# Interface mutations in a minibinder against a bacterial peroxiredoxin

The starting design is an 87-residue helical minibinder that lays its second and third helices against a bacterial thioredoxin-dependent peroxiredoxin.

Target sequence: MASSKLLEVGTRAPAFGLKDQDGTLRRLSHFKGRPVVLYFYPRDMTSGCTAQACEFRDQFPDFAALEVPVLGISPDAVDSHRKFADKHDLPFTLLADPKDDSGTPAVCEKYGVWQEKSMYGRRYKGVVRTTYLISPTGRITHRFDKVKPKEHAALVLQKLHEIA

Starting binder sequence: SKKSRAERRRELSKKFHALYRKFRKEVRKLKKLKKFSKRRYRRYRKILRILKRTIKRAPASGLEIMYDAFRRFYNRLKKYVRRKLRQ

Modelled complex:
């Protein structure tokens, strides 16, 4: 069942300050005045997460032409993001949201994407693959639930053109 | 004093053009490597075309994050080429 924890369209996107793959601090407020693509994925280097990232890479010039940053967030560390980006030539920003002392990635939690999952009868918490479009004023304008990695970047780009 | 929006846009445009010129040179070097990688060359050629298109669309102010993205492509390529030329 789609979680009621996911943020609804129209709500203010929670603030954050996270390091990118180069160790540079990026804050959501740094992007005010332009739409933002903010996507959450479970883990670097898995086949689904790699396919999704490569699709955003391949569509990068169209996002750049619209002046729309693409930010990916996962609980992986800065060094993991650097390796992931290096291996697959990812140009856009990957933000590290490492688990805190309680085992919770704080920004993933604030965006409602840190949820209980079940695999092989075991229950555990993880990131559900979600993409938010954030307006130039910091409000969520669209949400992609149950994201399928292939062709996702094209669907995001199509939506950006529709709400422009 | 703070720079105007127009000044920042001009500075960013200069950075993009300078980066494009350097990046193009490094991509050309890939064809001269002892162990030429057709797949790697195709990948960086695509990235270079994307950068050229970005310049043509006159990226506006506030695109420093996009410059950072292309700089990451360039720096990785430069390190690879330098390493392979030493072999």
């Amino acid at each position: 069942m789609a979680s009621s924890k996911l943020l609804e369209v129209g709500t203010r996107a929670p603030a954050f300050g996270l390091k990118d793959q180069d160790g540079t601090l990026r804050r959501l407020s740094h992007f005010k005045g332009r739409p933002v693509v903010l996507y959450f994925y479970p883990r670097d280097m898995t086949s689904g997460c790699t396919a999704q990232a490569c699709e955003f890479r391949d569509q990068f010039p169209d996002f750049a032409a619209l002046e729309v940053p693409v930010l990916g967030i996962s609980p992986d560390a800065v060094d993991s993001h650097r390796k992931f980006a290096d291996k697959h030539d990812l140009p856009f920003t990957l933000l590290a949201d490492p688990k805190d002392d309680s085992g919770t990635p704080a920004v993933c939690e604030k965006y409602g994407v840190w949820q209980e999952k079940s695999m092989y009868g075991r229950r555990y918490k993880g990131v559900v693959r979600t993409t938010y479009l954030i307006s130039p004023t910091g409000r969520i304008t669209h949400r992609f639930d149950k994201v399928k990695p292939k062709e996702h970047a094209a669907l995001v780009l199509q939506k950006l053109h529709e709400i422009a | 004093s703070k720079k105007s929006r127009a000044e920042r846009r001009r500075e960013l445009s200069k950075k993009f053009h300078a980066l494009y010129r350097k990046f193009r040179k490094e991509v050309r070097k890939l064809k001269k490597l002892k162990k030429f990688s057709k797949r790697r060359y195709r990948r960086y050629r695509k990235i270079l075309r994307i950068l050229k298109r970005t310049i043509k669309r006159a990226p506006a102010s506030g695109l420093e994050i996009m410059y950072d993205a292309f700089r990451r492509f360039y720096n990785r390529l430069k390190k690879y080429v330098r390493r392979k030329l030493r072999q």

Helix 3 supplies most of the interface. Its I65, M66, A69 and F73 cover a nonpolar patch formed by target F31, F60, A64, P69 and P91. Nearby, binder D68 forms a salt bridge with target R26, R72 with target D20 and D22, and R76 with target D89. From helix 2, I50 rests on target P61.

All structures and binding changes described here are computational predictions, not observations. Each candidate is built on, and compared with, the best design so far, called the template. Mutations always refer to the binder.

## 1. K46L + M66F

The call for K46L + M66F is that predicted binding is flat. F66 keeps methionine's contact with target A64 and adds F60, while L46 grazes target R57 and D58, where lysine had no stable partner. The binder shifts, gaining some contacts but losing others, including the salt bridge to target R26, so the effects may cancel. The template is unchanged.

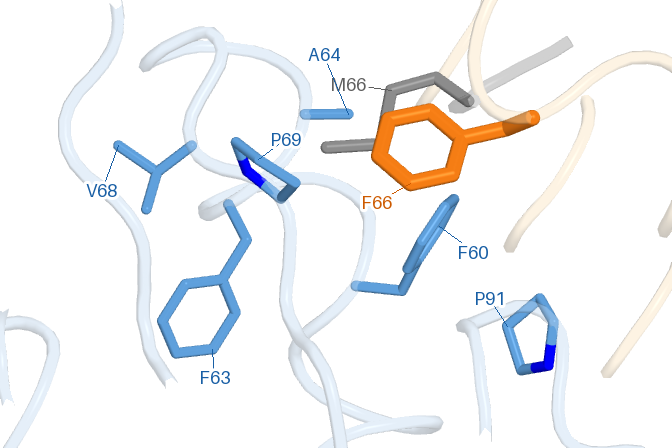
M66F near target F60, A64 and P69, with the old side chain in gray, the new one in orange and target residues in blue. These views use one predicted model apiece and draw its polar contacts as dashes; only those that persist from model to model count as bonds in the text.

## 2. R57N + A69L

The R57N + A69L candidate shows poorer predicted binding and is discarded. In the template, binder R57 has no lasting target contact, whereas A69 lies against target F60 and P91. Leucine may be too large there, but the candidate cannot be placed reliably and neither mutation is tested alone.

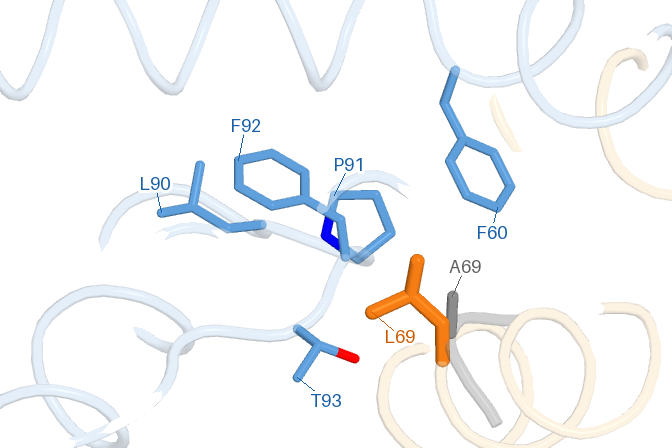
A69L laid onto the template's pose, near target F60, P91 and T93.

## 3. R72Y

Swapping in R72Y is expected to weaken binding, so the template stands. Arginine pairs with target D20 and D22, lies against Q21 and hydrogen-bonds to the P91 backbone. The tyrosine candidate has no well-defined pose, suggesting that this template depends on those interactions.

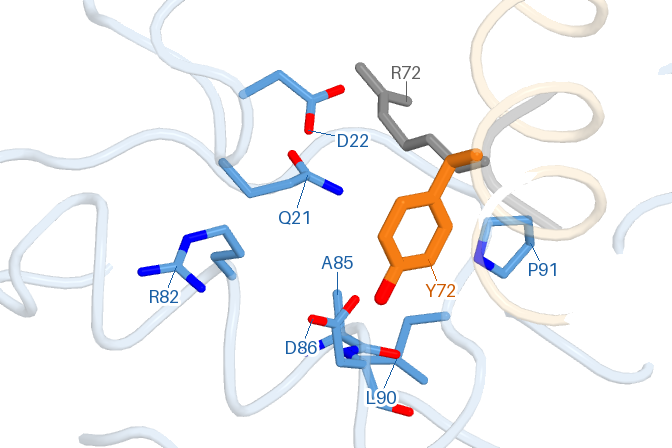
R72Y laid onto the template's pose, near target Q21, D22, R82 and P91.

## 4. R43K + I50V

With R43K + I50V, the modelled hold on the target is tighter. Where I50 touched target P61, V50 meets target A64 and A65, and binder S61 gains a hydrogen bond to the backbone of target K32. Position 43 has no consistent contact before or after, so valine's fit against the two alanines is the likelier, though unproven, cause. Both mutations enter the template.

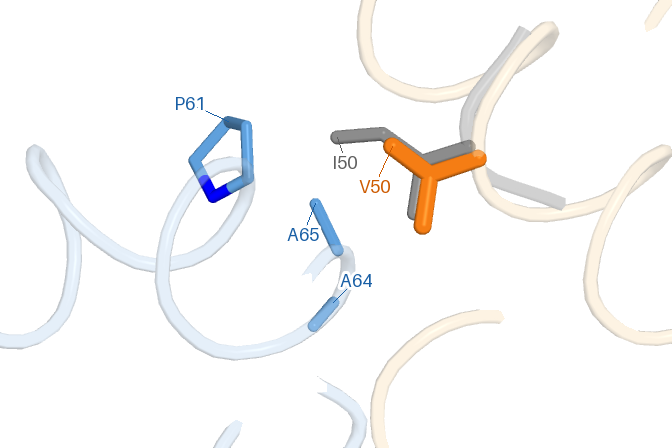
I50V near target P61, A64 and A65, with the old binder laid onto the new pose.

## 5. M66F

Judged against the template, the M66F candidate's computed hold is firmer. Methionine reached only target A64, whereas the ring also spans F60, E67, V68 and P69. Fuller coverage of this largely nonpolar patch appears to outweigh lost contacts with target R26 and K32. M66F is carried forward, having brought no gain alongside K46L on the starting design.

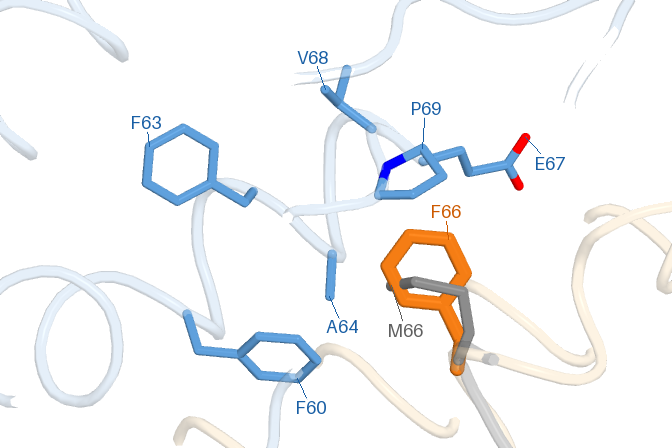
M66F among target F60, A64, E67, V68 and P69.

## 6. R39K + K46L + D68P

The predicted affinity of R39K + K46L + D68P is far lower than the template's. P68 loses aspartate's salt bridge to target R26, and L46 stays on target P61 but gives up lysine's bridge to D62. Position 39 remains unengaged. Proline lacks a backbone amide hydrogen and may distort helix 3, making it the main suspect. None of the mutations is kept.

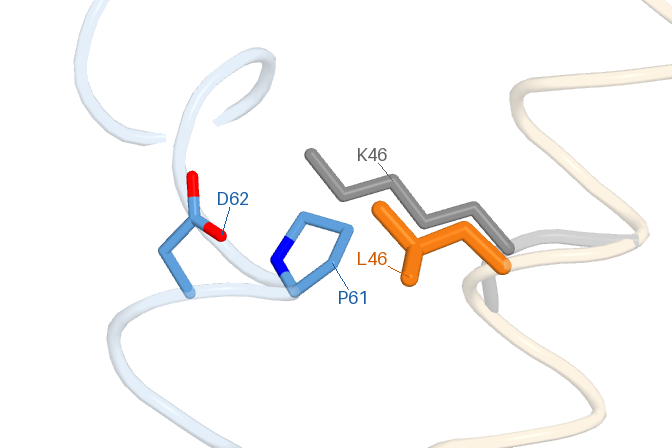
K46L beside target P61 and D62.

## 7. F73Y + R76Y

For F73Y + R76Y, predicted binding is up. Y73 retains phenylalanine's contacts with target F60 and P91 and adds P61. Y76 gives up the salt bridge to target D89 but lies against both D89 and R57. Binder K43 and I47 also gain contacts, while F66 trades target F60 and A64 for R34. The tyrosines plausibly suit this partly polar surface, and they join the template as a pair.

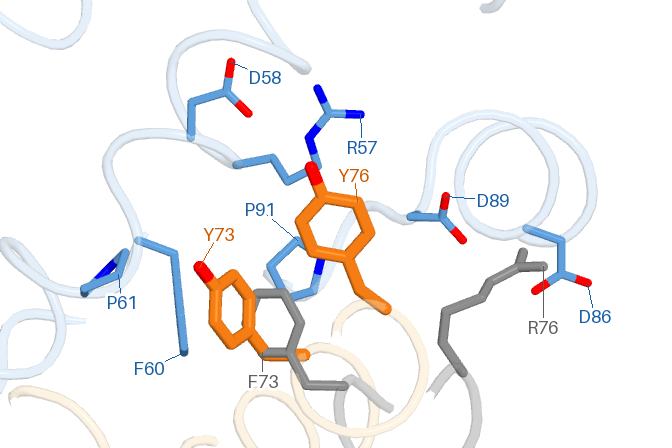
F73Y + R76Y near target R57, F60, P61, D89 and P91.

## 8. E64D + Y73W

The E64D + Y73W candidate shows poorer computed binding and is dropped. D64 forms a salt bridge with target R26, which glutamate only brushed, and W73 adds target R57 to tyrosine's contacts. Binder F66, however, loses target P69. The bulkier ring may disturb the seating of helix 3, but the contacts do not clearly explain the decline.

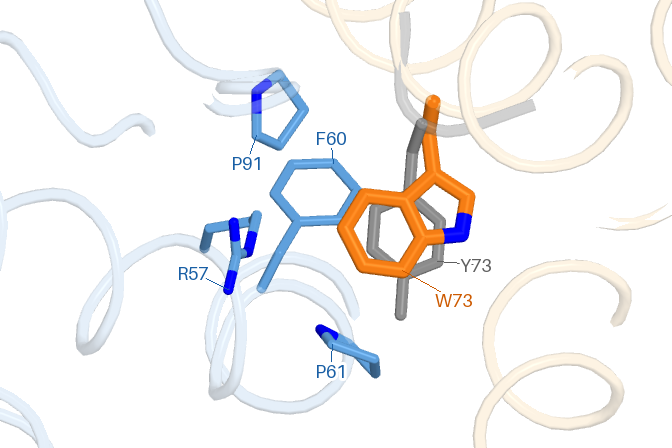
Y73W near target R57, F60, P61 and P91.

## 9. L63I

Swapping in L63I is predicted to leave binding about as good as before. Neither isomer engages the target consistently, which probably explains the indifference. The template keeps leucine.

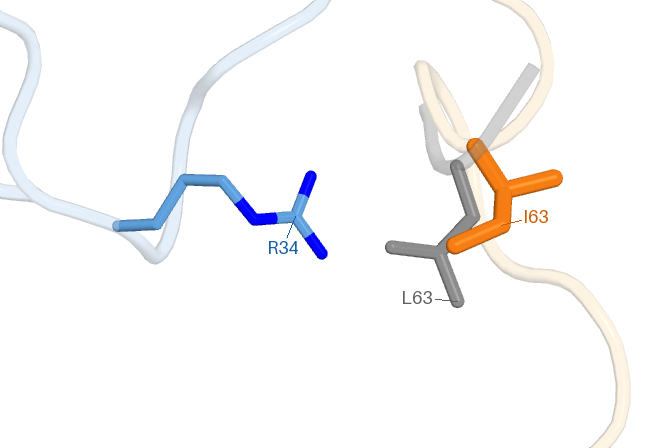
L63I with target R34.

## 10. K46L + K79R

The modelled effect of K46L + K79R is a tighter hold. L46 loses lysine's salt bridge to target D62 but lies across P61, D62 and A65, while R79 preserves the bridge to target D89. Binder K43 now pairs with target D62 and hydrogen-bonds to Q59, and binder Y76 gains a hydrogen bond to target D58. K43 may thus take over the charge pairing, leaving position 46 free to be nonpolar. Both mutations are adopted, their separate effects unresolved.

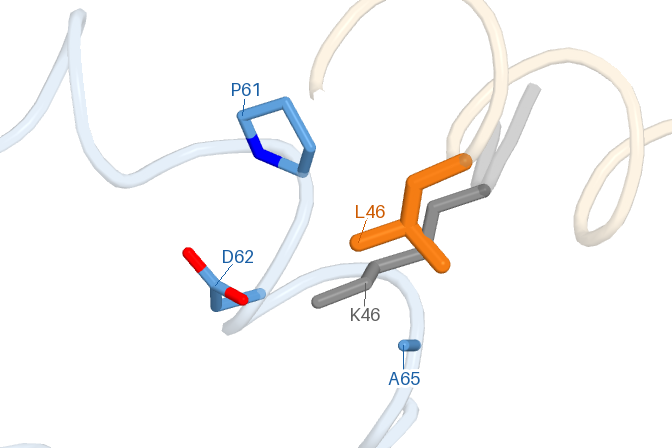
K46L near target P61, D62 and A65.

## 11. H17R + N75K

Relative to the template, the predicted hold of H17R + N75K is neither firmer nor looser. Position 17 in helix 1 and position 75 in helix 3 lack stable target contacts before and after, so the added charges apparently find no partner. Neither is retained.

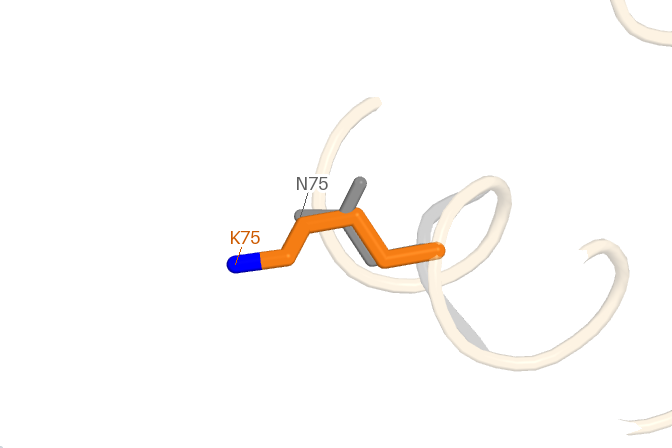
N75K, with no target residue close enough to be drawn.

## 12. I47V + R71I

The computed affinity of I47V + R71I is about the same as the template's. V47 keeps target P61 but no longer reaches F60, and I71 forfeits arginine's salt bridge to target D22. Both lost contacts seem dispensable here. The template stays as it is.

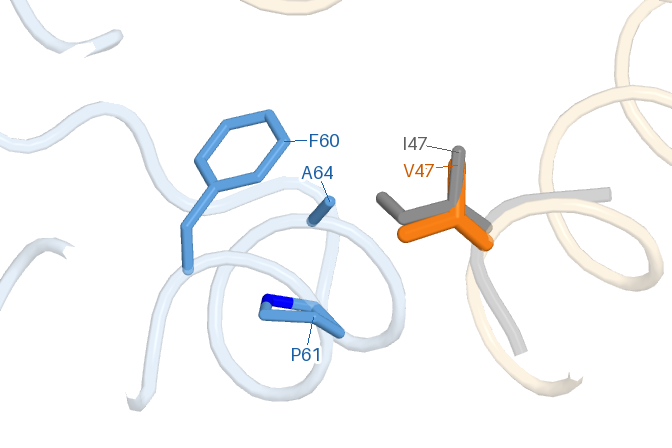
I47V near target F60, P61 and A64.

## 13. I47V + Y76V

The prediction for I47V + Y76V is that binding is flat. V47 again loses target F60. V76 still touches target D89 but lacks tyrosine's packing against target R57 and its hydrogen bonds to R57 and D58. The contacts do not explain why these losses cost so little. Neither mutation is carried forward.

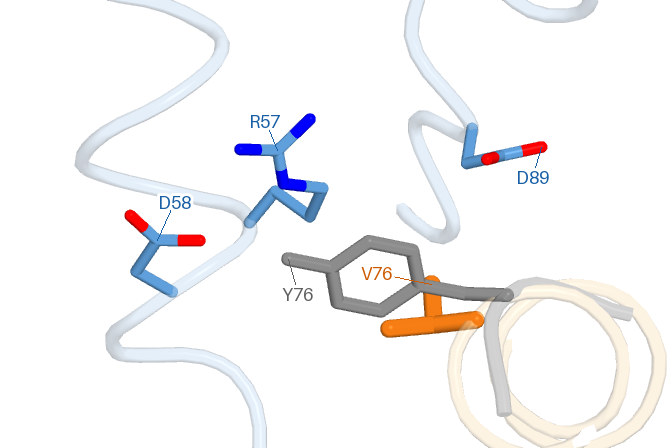
Y76V near target R57, D58 and D89.

## 14. R72M + Y73I + Y76E

The R72M + Y73I + Y76E candidate shows far poorer predicted binding and is set aside. No reliable pose emerges. The mutations remove the charge paired with target D22, the ring covering target F60, P61 and P91, and the tyrosine bonded to target R57 and D58. Glutamate might also be repelled by target D58 and D89, but the loss cannot be assigned to one mutation.

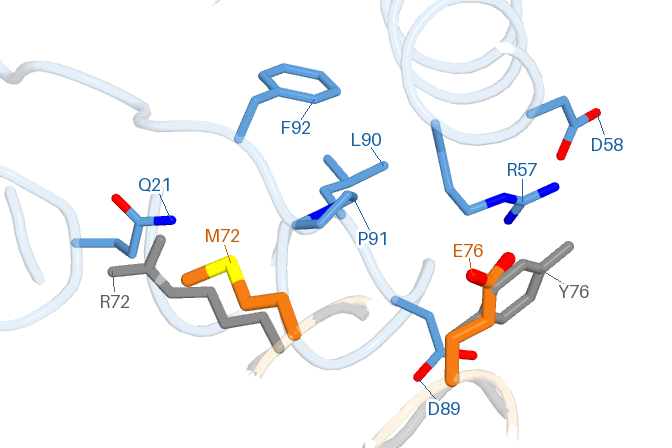
R72M + Y76E laid onto the template's pose, near target Q21, R57, D58, D89 and P91.

## 15. K34G + A58M + R72Y

Introducing K34G + A58M + R72Y is expected to make a stronger binder. Y72 replaces arginine's salt bridge to target D22 with hydrogen bonds to D22 and R82, and rests against R82 and P91. In the binder's loops, M58 reaches target E67, which alanine did not, while position 34 stays unengaged. All three enter the template. Since R72Y alone was unfavorable in the starting design, its value probably depends on the accompanying or intervening mutations.

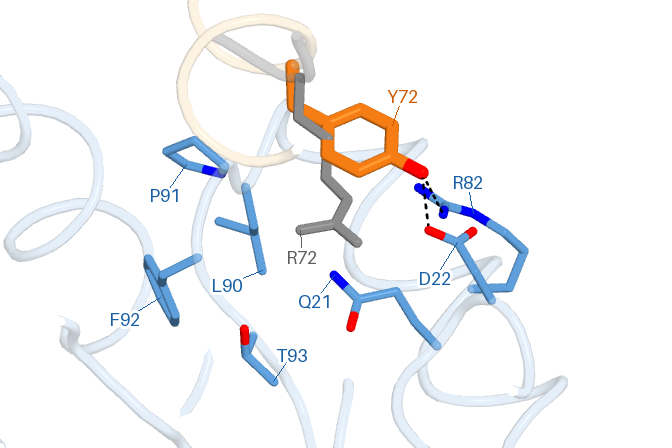
R72Y among target Q21, D22, R82 and P91.

## 16. I47N + A69M

With I47N + A69M, the modelled hold is much looser, and the template is retained. Binder I47 ordinarily covers target F60 and P61, and A69 also meets target F60. A polar amide and a longer side chain could each disrupt this nonpolar cluster, although the candidate's pose is too uncertain to show how.

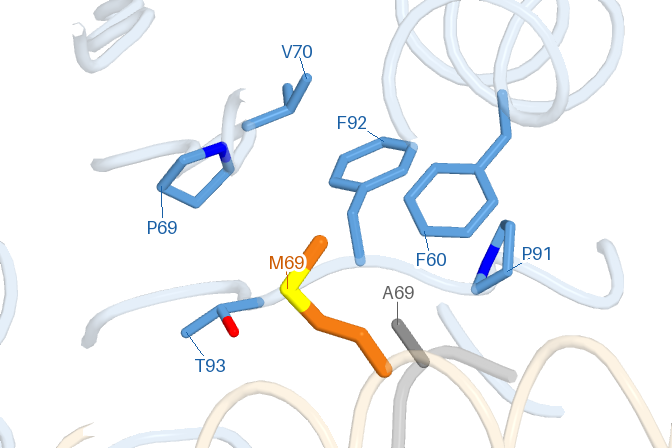
A69M near target F60, P69 and P91.

## 17. R40K + I47N

Judged against the template, R40K + I47N has a far looser predicted hold and is not kept. Position 40 has no regular partner either way. N47 keeps target P61 but loses F60, and binder K43 and L46 lose contacts with target Q59, P61 and D62. Valine also lost target F60 without evident penalty, so asparagine's polarity or weak helix preference is a likelier cause than that contact alone.

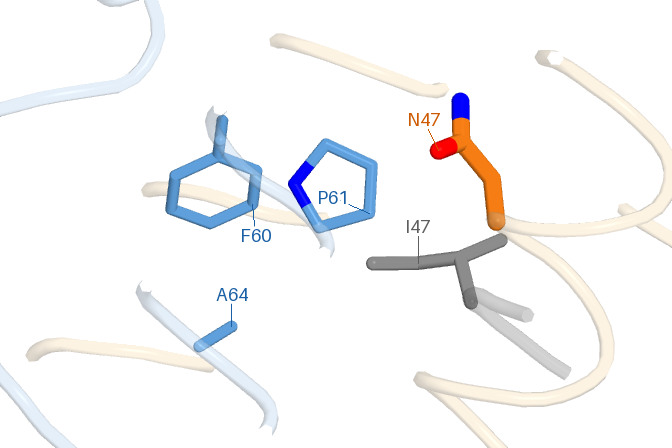
I47N near target F60, P61 and A64.

## 18. A18K + I47N + A69M

The computed affinity of A18K + I47N + A69M is far below the template's, and the candidate is discarded. Its placement is unresolved. Binder A18 has no persistent target contact in the template, so suspicion again falls on the two mutations facing target F60.

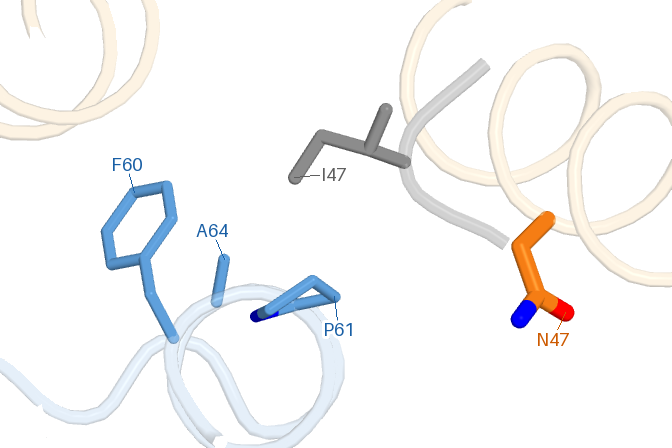
I47N laid onto the template's pose, near target F60, P61 and A64.

## The final design and what the target favors

Candidate 15 is the best design overall, with predicted binding far better than at the start and a confidently modelled interface. It carries K34G + R43K + K46L + I50V + A58M + M66F + R72Y + F73Y + R76Y + K79R.

Final binder sequence: SKKSRAERRRELSKKFHALYRKFRKEVRKLKKLGKFSKRRYRKYRLILRVLKRTIKRMPASGLEIFYDAFRYYYNYLKRYVRRKLRQ

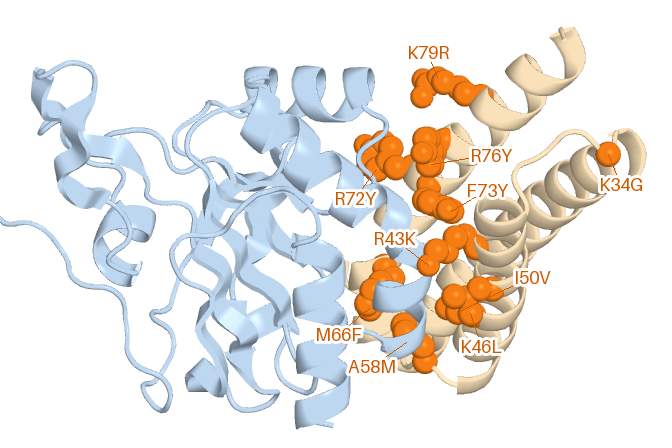
The final complex, with the target in pale blue, the binder in pale orange and side chains that differ from the start as orange spheres.

The predictions favor a nonpolar core over target F60, P61, A64, A65, P69 and P91. Binder helix 2 contributes aliphatic L46, I47 and V50, with valine tolerated at 47. Helix 3 contributes I65, a small A69 and aromatic F66, F70 and Y73. Only the benefit of F66 is isolated by a single mutation.

At the rim, the favored design pairs binder K43, R53 and R79 with target D62, E67 and D89, respectively, and binder D68 with target R26. Binder position 72 appears to need a polar partner for target D22: arginine in the starting design, or tyrosine in the later setting. Binder Y76 bonds to target R57 and D58, although valine is tolerated there.

The predictions argue against asparagine at binder position 47 and, with less certainty because the mutations came in groups, against proline at 68, larger residues at 69, tryptophan at 73, and stripping positions 72, 73 and 76 of their interactions together.